Biochemist: The target is an AraC/XylS-type helix-turn-helix domain-containing protein from Streptomycetaceae, possibly just one domain of it.

Target sequence: MSRPSVCSATRNSPTRRRCRSARPPAPAERCSSYPSLLDTLLLYVLRAWYDDAPLRDGAGTTGWAAALNDPPVAAGLRAMHRAPAAPWTVERLAREAGLSRAAFARRFAALTGRPPLGYLTWWRMTLAARLLATSALPLGSVAVQVGYTSEFAFAHAFKRRCGMAPGRYRRVHGQ

Starting minibinder, 78 residues: SEEEELKVLKKLKEKYKEYYNLYQENPDITPEEVIKRFANSVDDYAKKAREEGGVSDRFIDKAEEYVVVAFFYKIYNQ

Structure prediction before any mutation:
Amino acid sequence: MSRPSVCSATRNSPTRRRCRSARPPAPAERCSSYPSLLDTLLLYVLRAWYDDAPLRDGAGTTGWAAALNDPPVAAGLRAMHRAPAAPWTVERLAREAGLSRAAFARRFAALTGRPPLGYLTWWRMTLAARLLATSALPLGSVAVQVGYTSEFAFAHAFKRRCGMAPGRYRRVHGQ
Amino acid sequence: SEEEELKVLKKLKEKYKEYYNLYQENPDITPEEVIKRFANSVDDYAKKAREEGGVSDRFIDKAEEYVVVAFFYKIYNQ
Repeated sequence: MSRPSVCSATRNSPTRRRCRSARPPAPAERCSSYPSLLDTLLLYVLRAWYDDAPLRDGAGTTGWAAALNDPPVAAGLRAMHRAPAAPWTVERLAREAGLSRAAFARRFAALTGRPPLGYLTWWRMTLAARLLATSALPLGSVAVQVGYTSEFAFAHAFKRRCGMAPGRYRRVHGQ
Repeated sequence: SEEEELKVLKKLKEKYKEYYNLYQENPDITPEEVIKRFANSVDDYAKKAREEGGVSDRFIDKAEEYVVVAFFYKIYNQ
């Protein structure tokens, strides 16, 4: 855990878990492995982050195992994850999946709980959060890396998704 | 409770590391196969966690989603 934040945390944990450096380590990777992408994503669950995709009734076993065992949906996911900044459209993703636009959109949403471009937005903001927490890249550079041509549009989308502006997010979660 | 939620996250992180090590140690396993095995293992754990109670289904759904997506990314973006 490496840590948490801190280890620590109720509704108002100040510090976080985290584990700055005071513990016996995983040797060479102590503070440098926090926050990893995995740790960033798990902190999202603890902080009750909002997302824009509807949840499916009867969820559970139709979740990510089903999506990743479905070749067309897995192909679309792979495309988005390998090139999140690319100007994807549902039509382009459907071509990667070998389906018509309408068939891909329905199948993707049924298995992942999000429309394709809603999933892409979610993933882009997740990557942005990690970049903000782990780097000093200017906000404009973060925006470009996750596929936004306007820093303003990026900041608006980030605040809507994550509940605070990206500069503030960096101050709270960076180091 | 937050303590129960942290236990779920810790277990999922342990599974992530376990399957990533499996991938690194087995040159014949494909990215697709290790991701499928990981996702299935996470799904099996999520079912047990729902049966035990103590955390909401929504929390478990999100934790499962995030850990599988992080693993998927890690395997394909080394």

Where does the binder sit?

Structural biologist: On a mostly helical site rich in leucine and tryptophan. The binder's first helix meets target L38, L42 and L46, its second lies against target A65 and L68, and its third covers target W64, W122 and W123. All structures and binding effects here are computed, not measured.

Biochemist: Would ordering K13R give me a better binder than the starting one?

Structural biologist: No, a predicted equivalent. Binder K13, in helix 1, rests against target L38 and forms a salt bridge with target D39. Arginine preserves both despite a shift in pose, so either positive side chain seems to serve. The starting design remains the current lead.

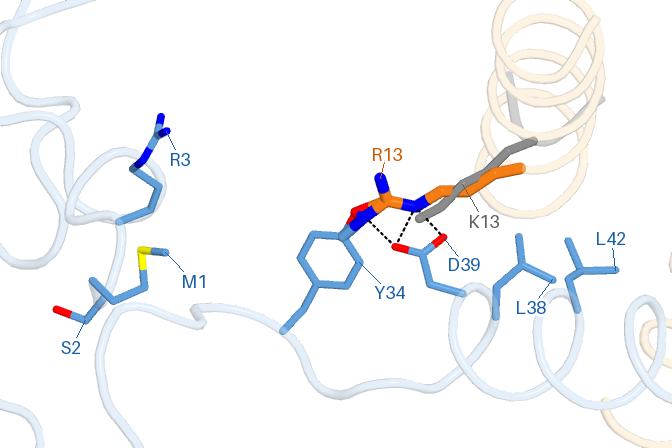
K13R, with the old side chain gray, the new one orange and target residues blue, including L38, D39 and L42. Dashes in these pictures mark polar contacts in a single prediction; a bond that most other predictions lack is treated as absent in the text.

Biochemist: Does Y73H make this a better binder?

Structural biologist: Yes, it is predicted to be far better. In helix 3, the tyrosine lies against target L37, W123 and L127. Histidine keeps those neighbours and, as the pose adjusts, adds hydrogen bonds to target H81 and W123. Its smaller ring, with nitrogens able to donate or accept hydrogen bonds, probably suits this partly polar pocket. This design becomes the current lead.

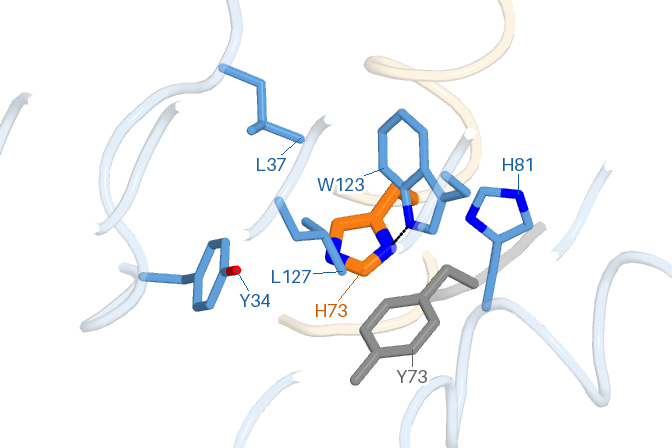
Y73H among target L37, H81, W123 and L127.

Biochemist: Does V69A disrupt association with the target?

Structural biologist: No, it is expected to promote association. Binder V69, in helix 3, contacts target W64, W122 and W123, and alanine retains only the latter two. The binder shifts, bringing its helix 2 residue A39 against target W64, while its D43 meets target G63 and hydrogen bonds to the backbone of target W64. Less bulk may let the neighbouring helix settle closer. V69A joins Y73H in the current lead.

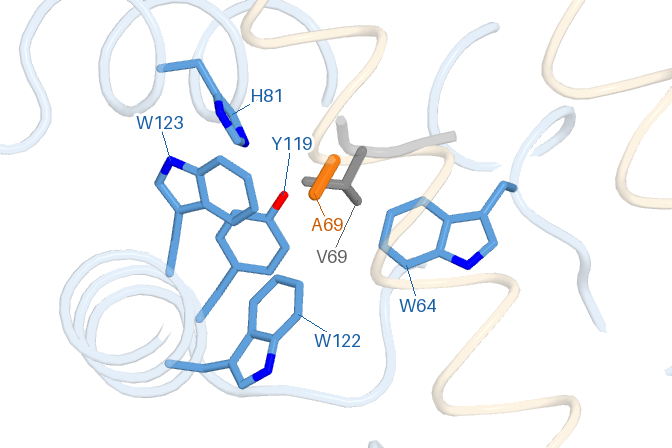
V69A beside target W64, W122 and W123.

Biochemist: Were the binder to carry A39F, how would it fare against the current lead?

Structural biologist: Far worse, by prediction. Binder A39 sits against target W64 and A65, whereas phenylalanine contacts target W64 and L68. The pose moves, and although a salt bridge and a hydrogen bond appear elsewhere, binder D43 loses its bond to the backbone of target W64. The ring probably wedges helix 2 away from its seat.

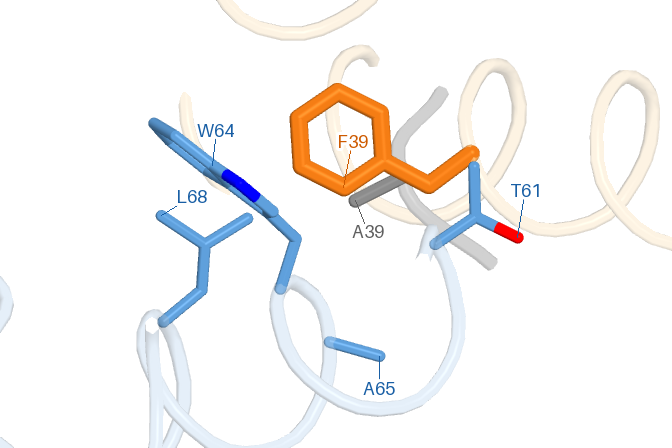
A39F with target W64, A65 and L68.

Biochemist: Is F59E a gain, a loss or neutral for binding?

Structural biologist: A large predicted loss. Binder F59, in helix 3, leans on target V45, but glutamate finds no lasting partner. In the altered pose, binder Y16 leaves target L38, and binder A39 leaves target W64 and A65. Replacing a hydrophobic ring with a charge seems to unsettle all three helices.

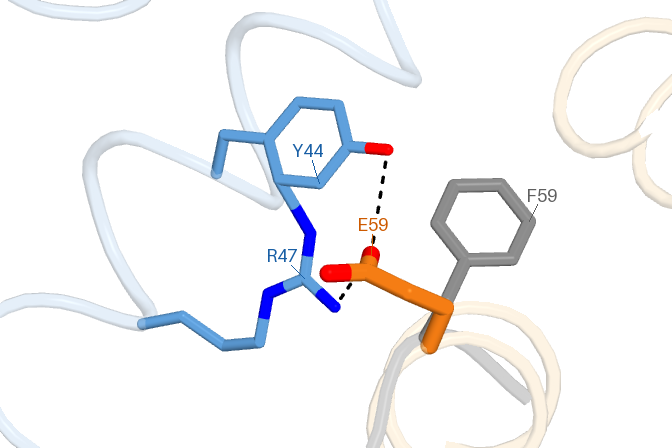
F59E near target Y44 and R47, with the old binder laid onto the new pose.

Biochemist: What happens to binding with A39M?

Structural biologist: It is predicted to fall sharply. Where alanine fits against target W64 and A65, methionine leaves the binder without a reliable placement, so there are no new contacts to interpret. Even a flexible side chain may be too large here.

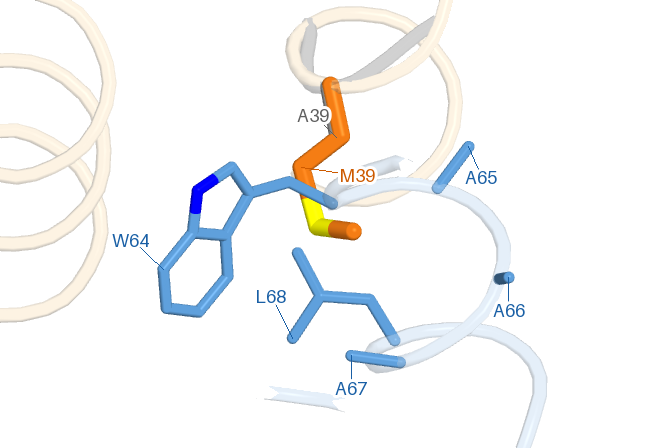
A39M laid onto the earlier design's pose, beside target W64, A65 and L68.

Biochemist: Would ordering E65Q give me a better binder than I have now?

Structural biologist: No, the prediction is a worse one. Binder E65, in helix 3, touches target P54, W64 and W122 and forms a salt bridge with target R114. Glutamine keeps the tryptophan contacts, loses the proline and offers the arginine only a hydrogen bond. The two side chains are similar in shape, which suggests that the charge matters.

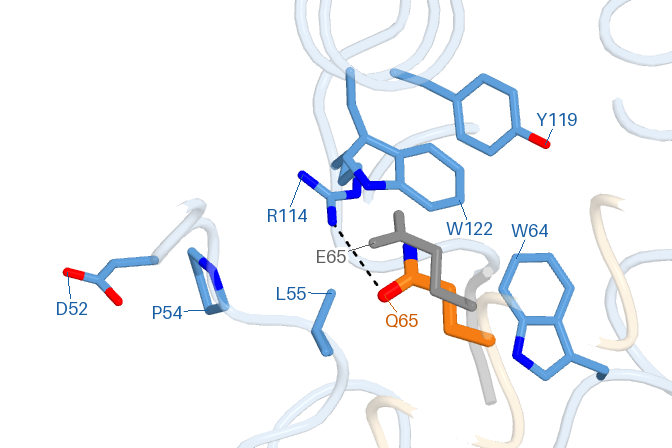
E65Q with target P54, W64, R114 and W122.

Biochemist: Does F72E improve the binder?

Structural biologist: No, it is modelled as far worse. Binder F72, in helix 3, nestles among target L68, L77, R78 and H81. With glutamate, no dependable pose emerges. The pocket presumably needs a large nonpolar surface, and the nearby arginine does not appear to compensate for burying an acid.

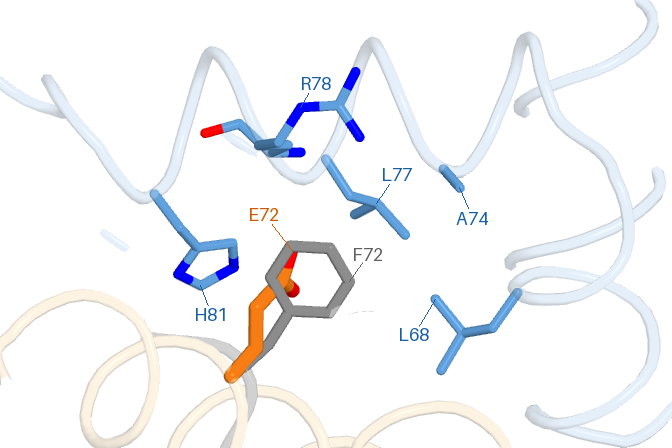
F72E laid onto the earlier design's pose, among target L68, L77, R78 and H81.

Biochemist: Does D43H disrupt association?

Structural biologist: Yes, predicted association weakens. Binder D43, in helix 2, hydrogen bonds to the backbone of target W64 and A65. Histidine merely grazes the target stretch from G60 to G63, and binder A39 loses touch with target W64. Aspartate is well suited to capping the exposed amides at the start of a helix, which is plausibly its role here.

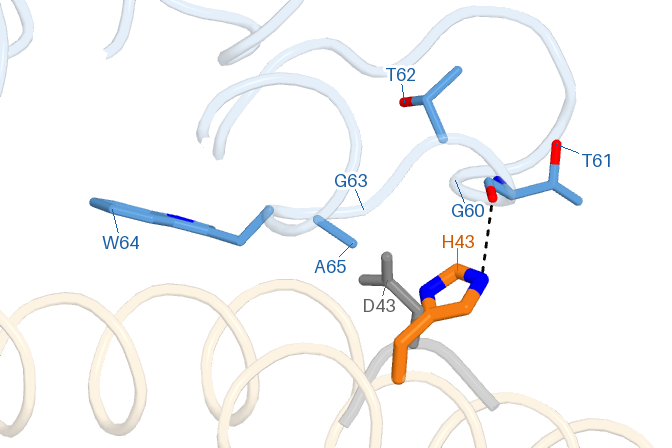
D43H alongside target G60 through A65.

Biochemist: How would a design carrying Y16W compare with the current lead?

Structural biologist: It is expected to fare worse. Binder Y16, in helix 1, contacts target P35 and L38. Tryptophan keeps the leucine but trades the proline for target Y34, while binder K62 picks up target W49. These contacts do not clearly explain the decline.

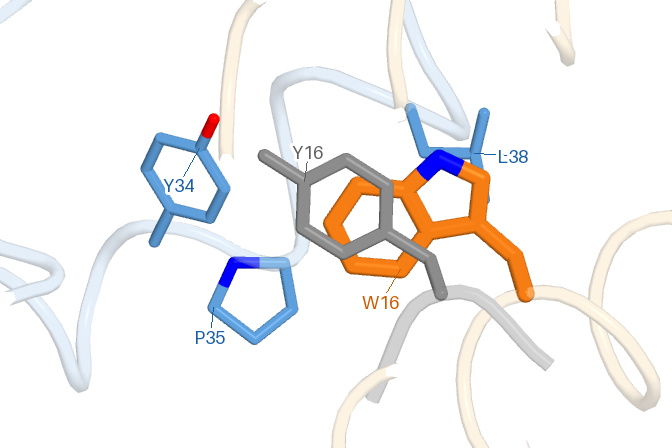
Y16W next to target Y34, P35 and L38.

Biochemist: How would you label E65R: gain, loss or neutral?

Structural biologist: A computed loss, and a large one. The salt bridge from binder E65 to target R114 gives way to two positive charges side by side. The new arginine still touches target W64 but loses target P54 and W122. The pose shifts, and a new hydrogen bond from binder Y66 to target W122 does not rescue it. With neutral worse and positive far worse, this position appears to need an acid.

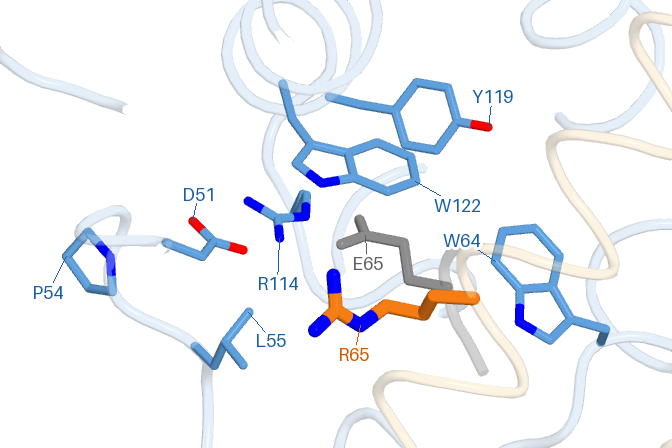
E65R with target P54, W64, R114 and W122.

Biochemist: What does A39E do to binding?

Structural biologist: Predicted binding drops steeply. Alanine's fit against target W64 and A65 is replaced by no trustworthy pose at all. Charge may contribute, but aromatic, flexible and acidic replacements all fare badly, so size is the simplest shared explanation.

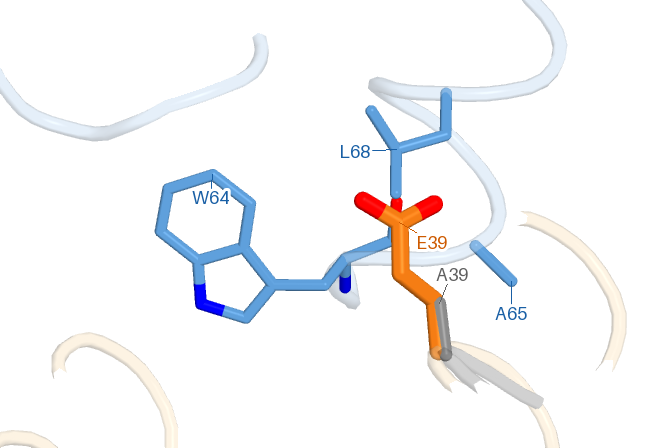
A39E laid onto the earlier design's pose, near target W64, A65 and L68.

Biochemist: Would I get a better binder by ordering A70T?

Structural biologist: Yes, a better one is predicted. Binder A70, in helix 3, only brushes target L37 and W123, and threonine touches target W123 and R130 just as lightly. Elsewhere, binder E5 gains a salt bridge to target R47, binder L6 meets target L43, and the backbone of binder Y76 hydrogen bonds to target R82, while binder Y66 loses target L41. The benefit may be indirect, since the local contacts do not account for it. The current lead now carries Y73H, V69A and A70T.

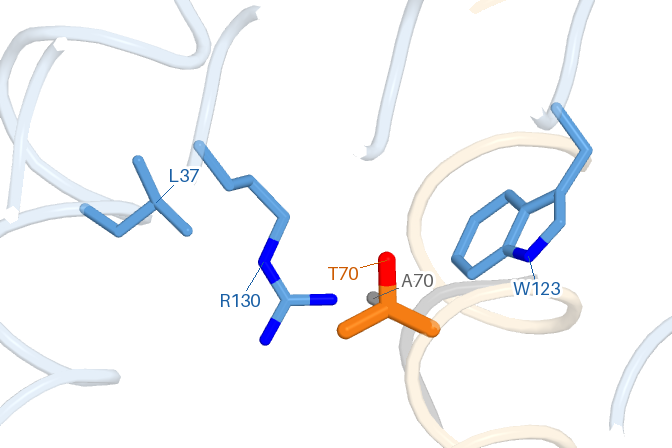
A70T with target L37, W123 and R130.

Biochemist: Does E2D make it a better binder?

Structural biologist: No, it is about the same by prediction. Binder E2, early in helix 1, lies against target R47 and forms a salt bridge with it. The shorter aspartate gives up the packing but keeps the bridge, which seems sufficient. The current lead keeps glutamate.

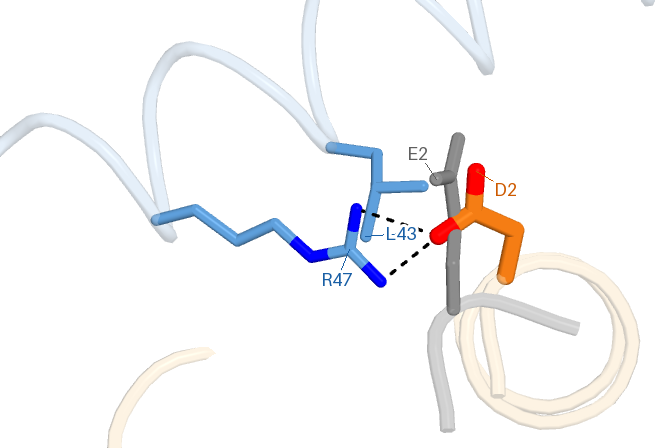
E2D near target L43 and R47.

Biochemist: Does Y20A disrupt association?

Structural biologist: No, modelled association is essentially unaffected. Neither tyrosine nor alanine at this helix 1 position makes a persistent target contact, which probably explains the indifference. The substitution is not carried forward.

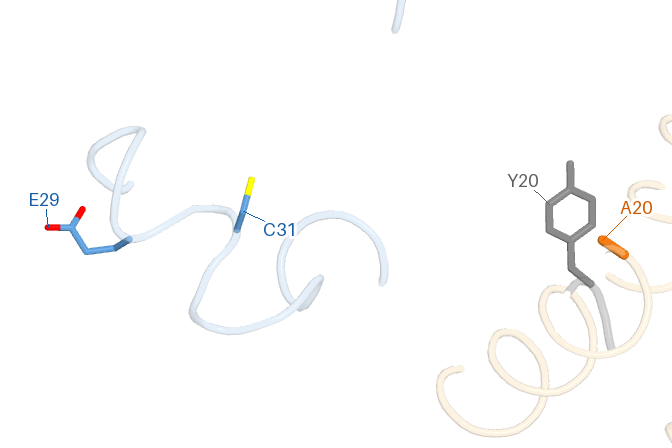
Y20A with target E29 and C31.

Biochemist: Which design comes out best overall?

Structural biologist: The one combining V69A, A70T and Y73H. It is predicted to bind far better than the start, with a confidently modelled interface.

Final sequence: SEEEELKVLKKLKEKYKEYYNLYQENPDITPEEVIKRFANSVDDYAKKAREEGGVSDRFIDKAEEYVVATFFHKIYNQ

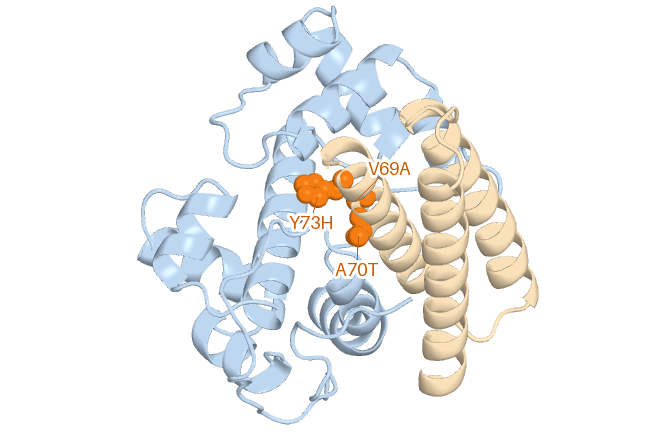
The whole final complex, with the target pale blue, the binder pale orange and the side chains that differ from the start as orange spheres.

Biochemist: So what does this target want from a binder?

Structural biologist: On binder helix 3, the predictions favor hydrophobic side chains at 59 and 72, an acid at 65 facing target R114, and histidine at 73 to hydrogen bond with target H81 and W123. They prefer alanine to valine at 69, beside the target's tryptophans, and threonine to alanine at 70, for less obvious reasons.

On binder helix 2, they favor a close approach, with little alanine at 39 and aspartate at 43 engaging the target backbone. Binder helix 1 tolerates the charge-preserving swaps at 2 and 13 and loss of the ring at 20, though tyrosine is preferred to tryptophan at 16.

They argue against giving the binder bulk at 39, histidine at 43, an acid at 59 or 72, or a neutral or, above all, positive side chain at 65.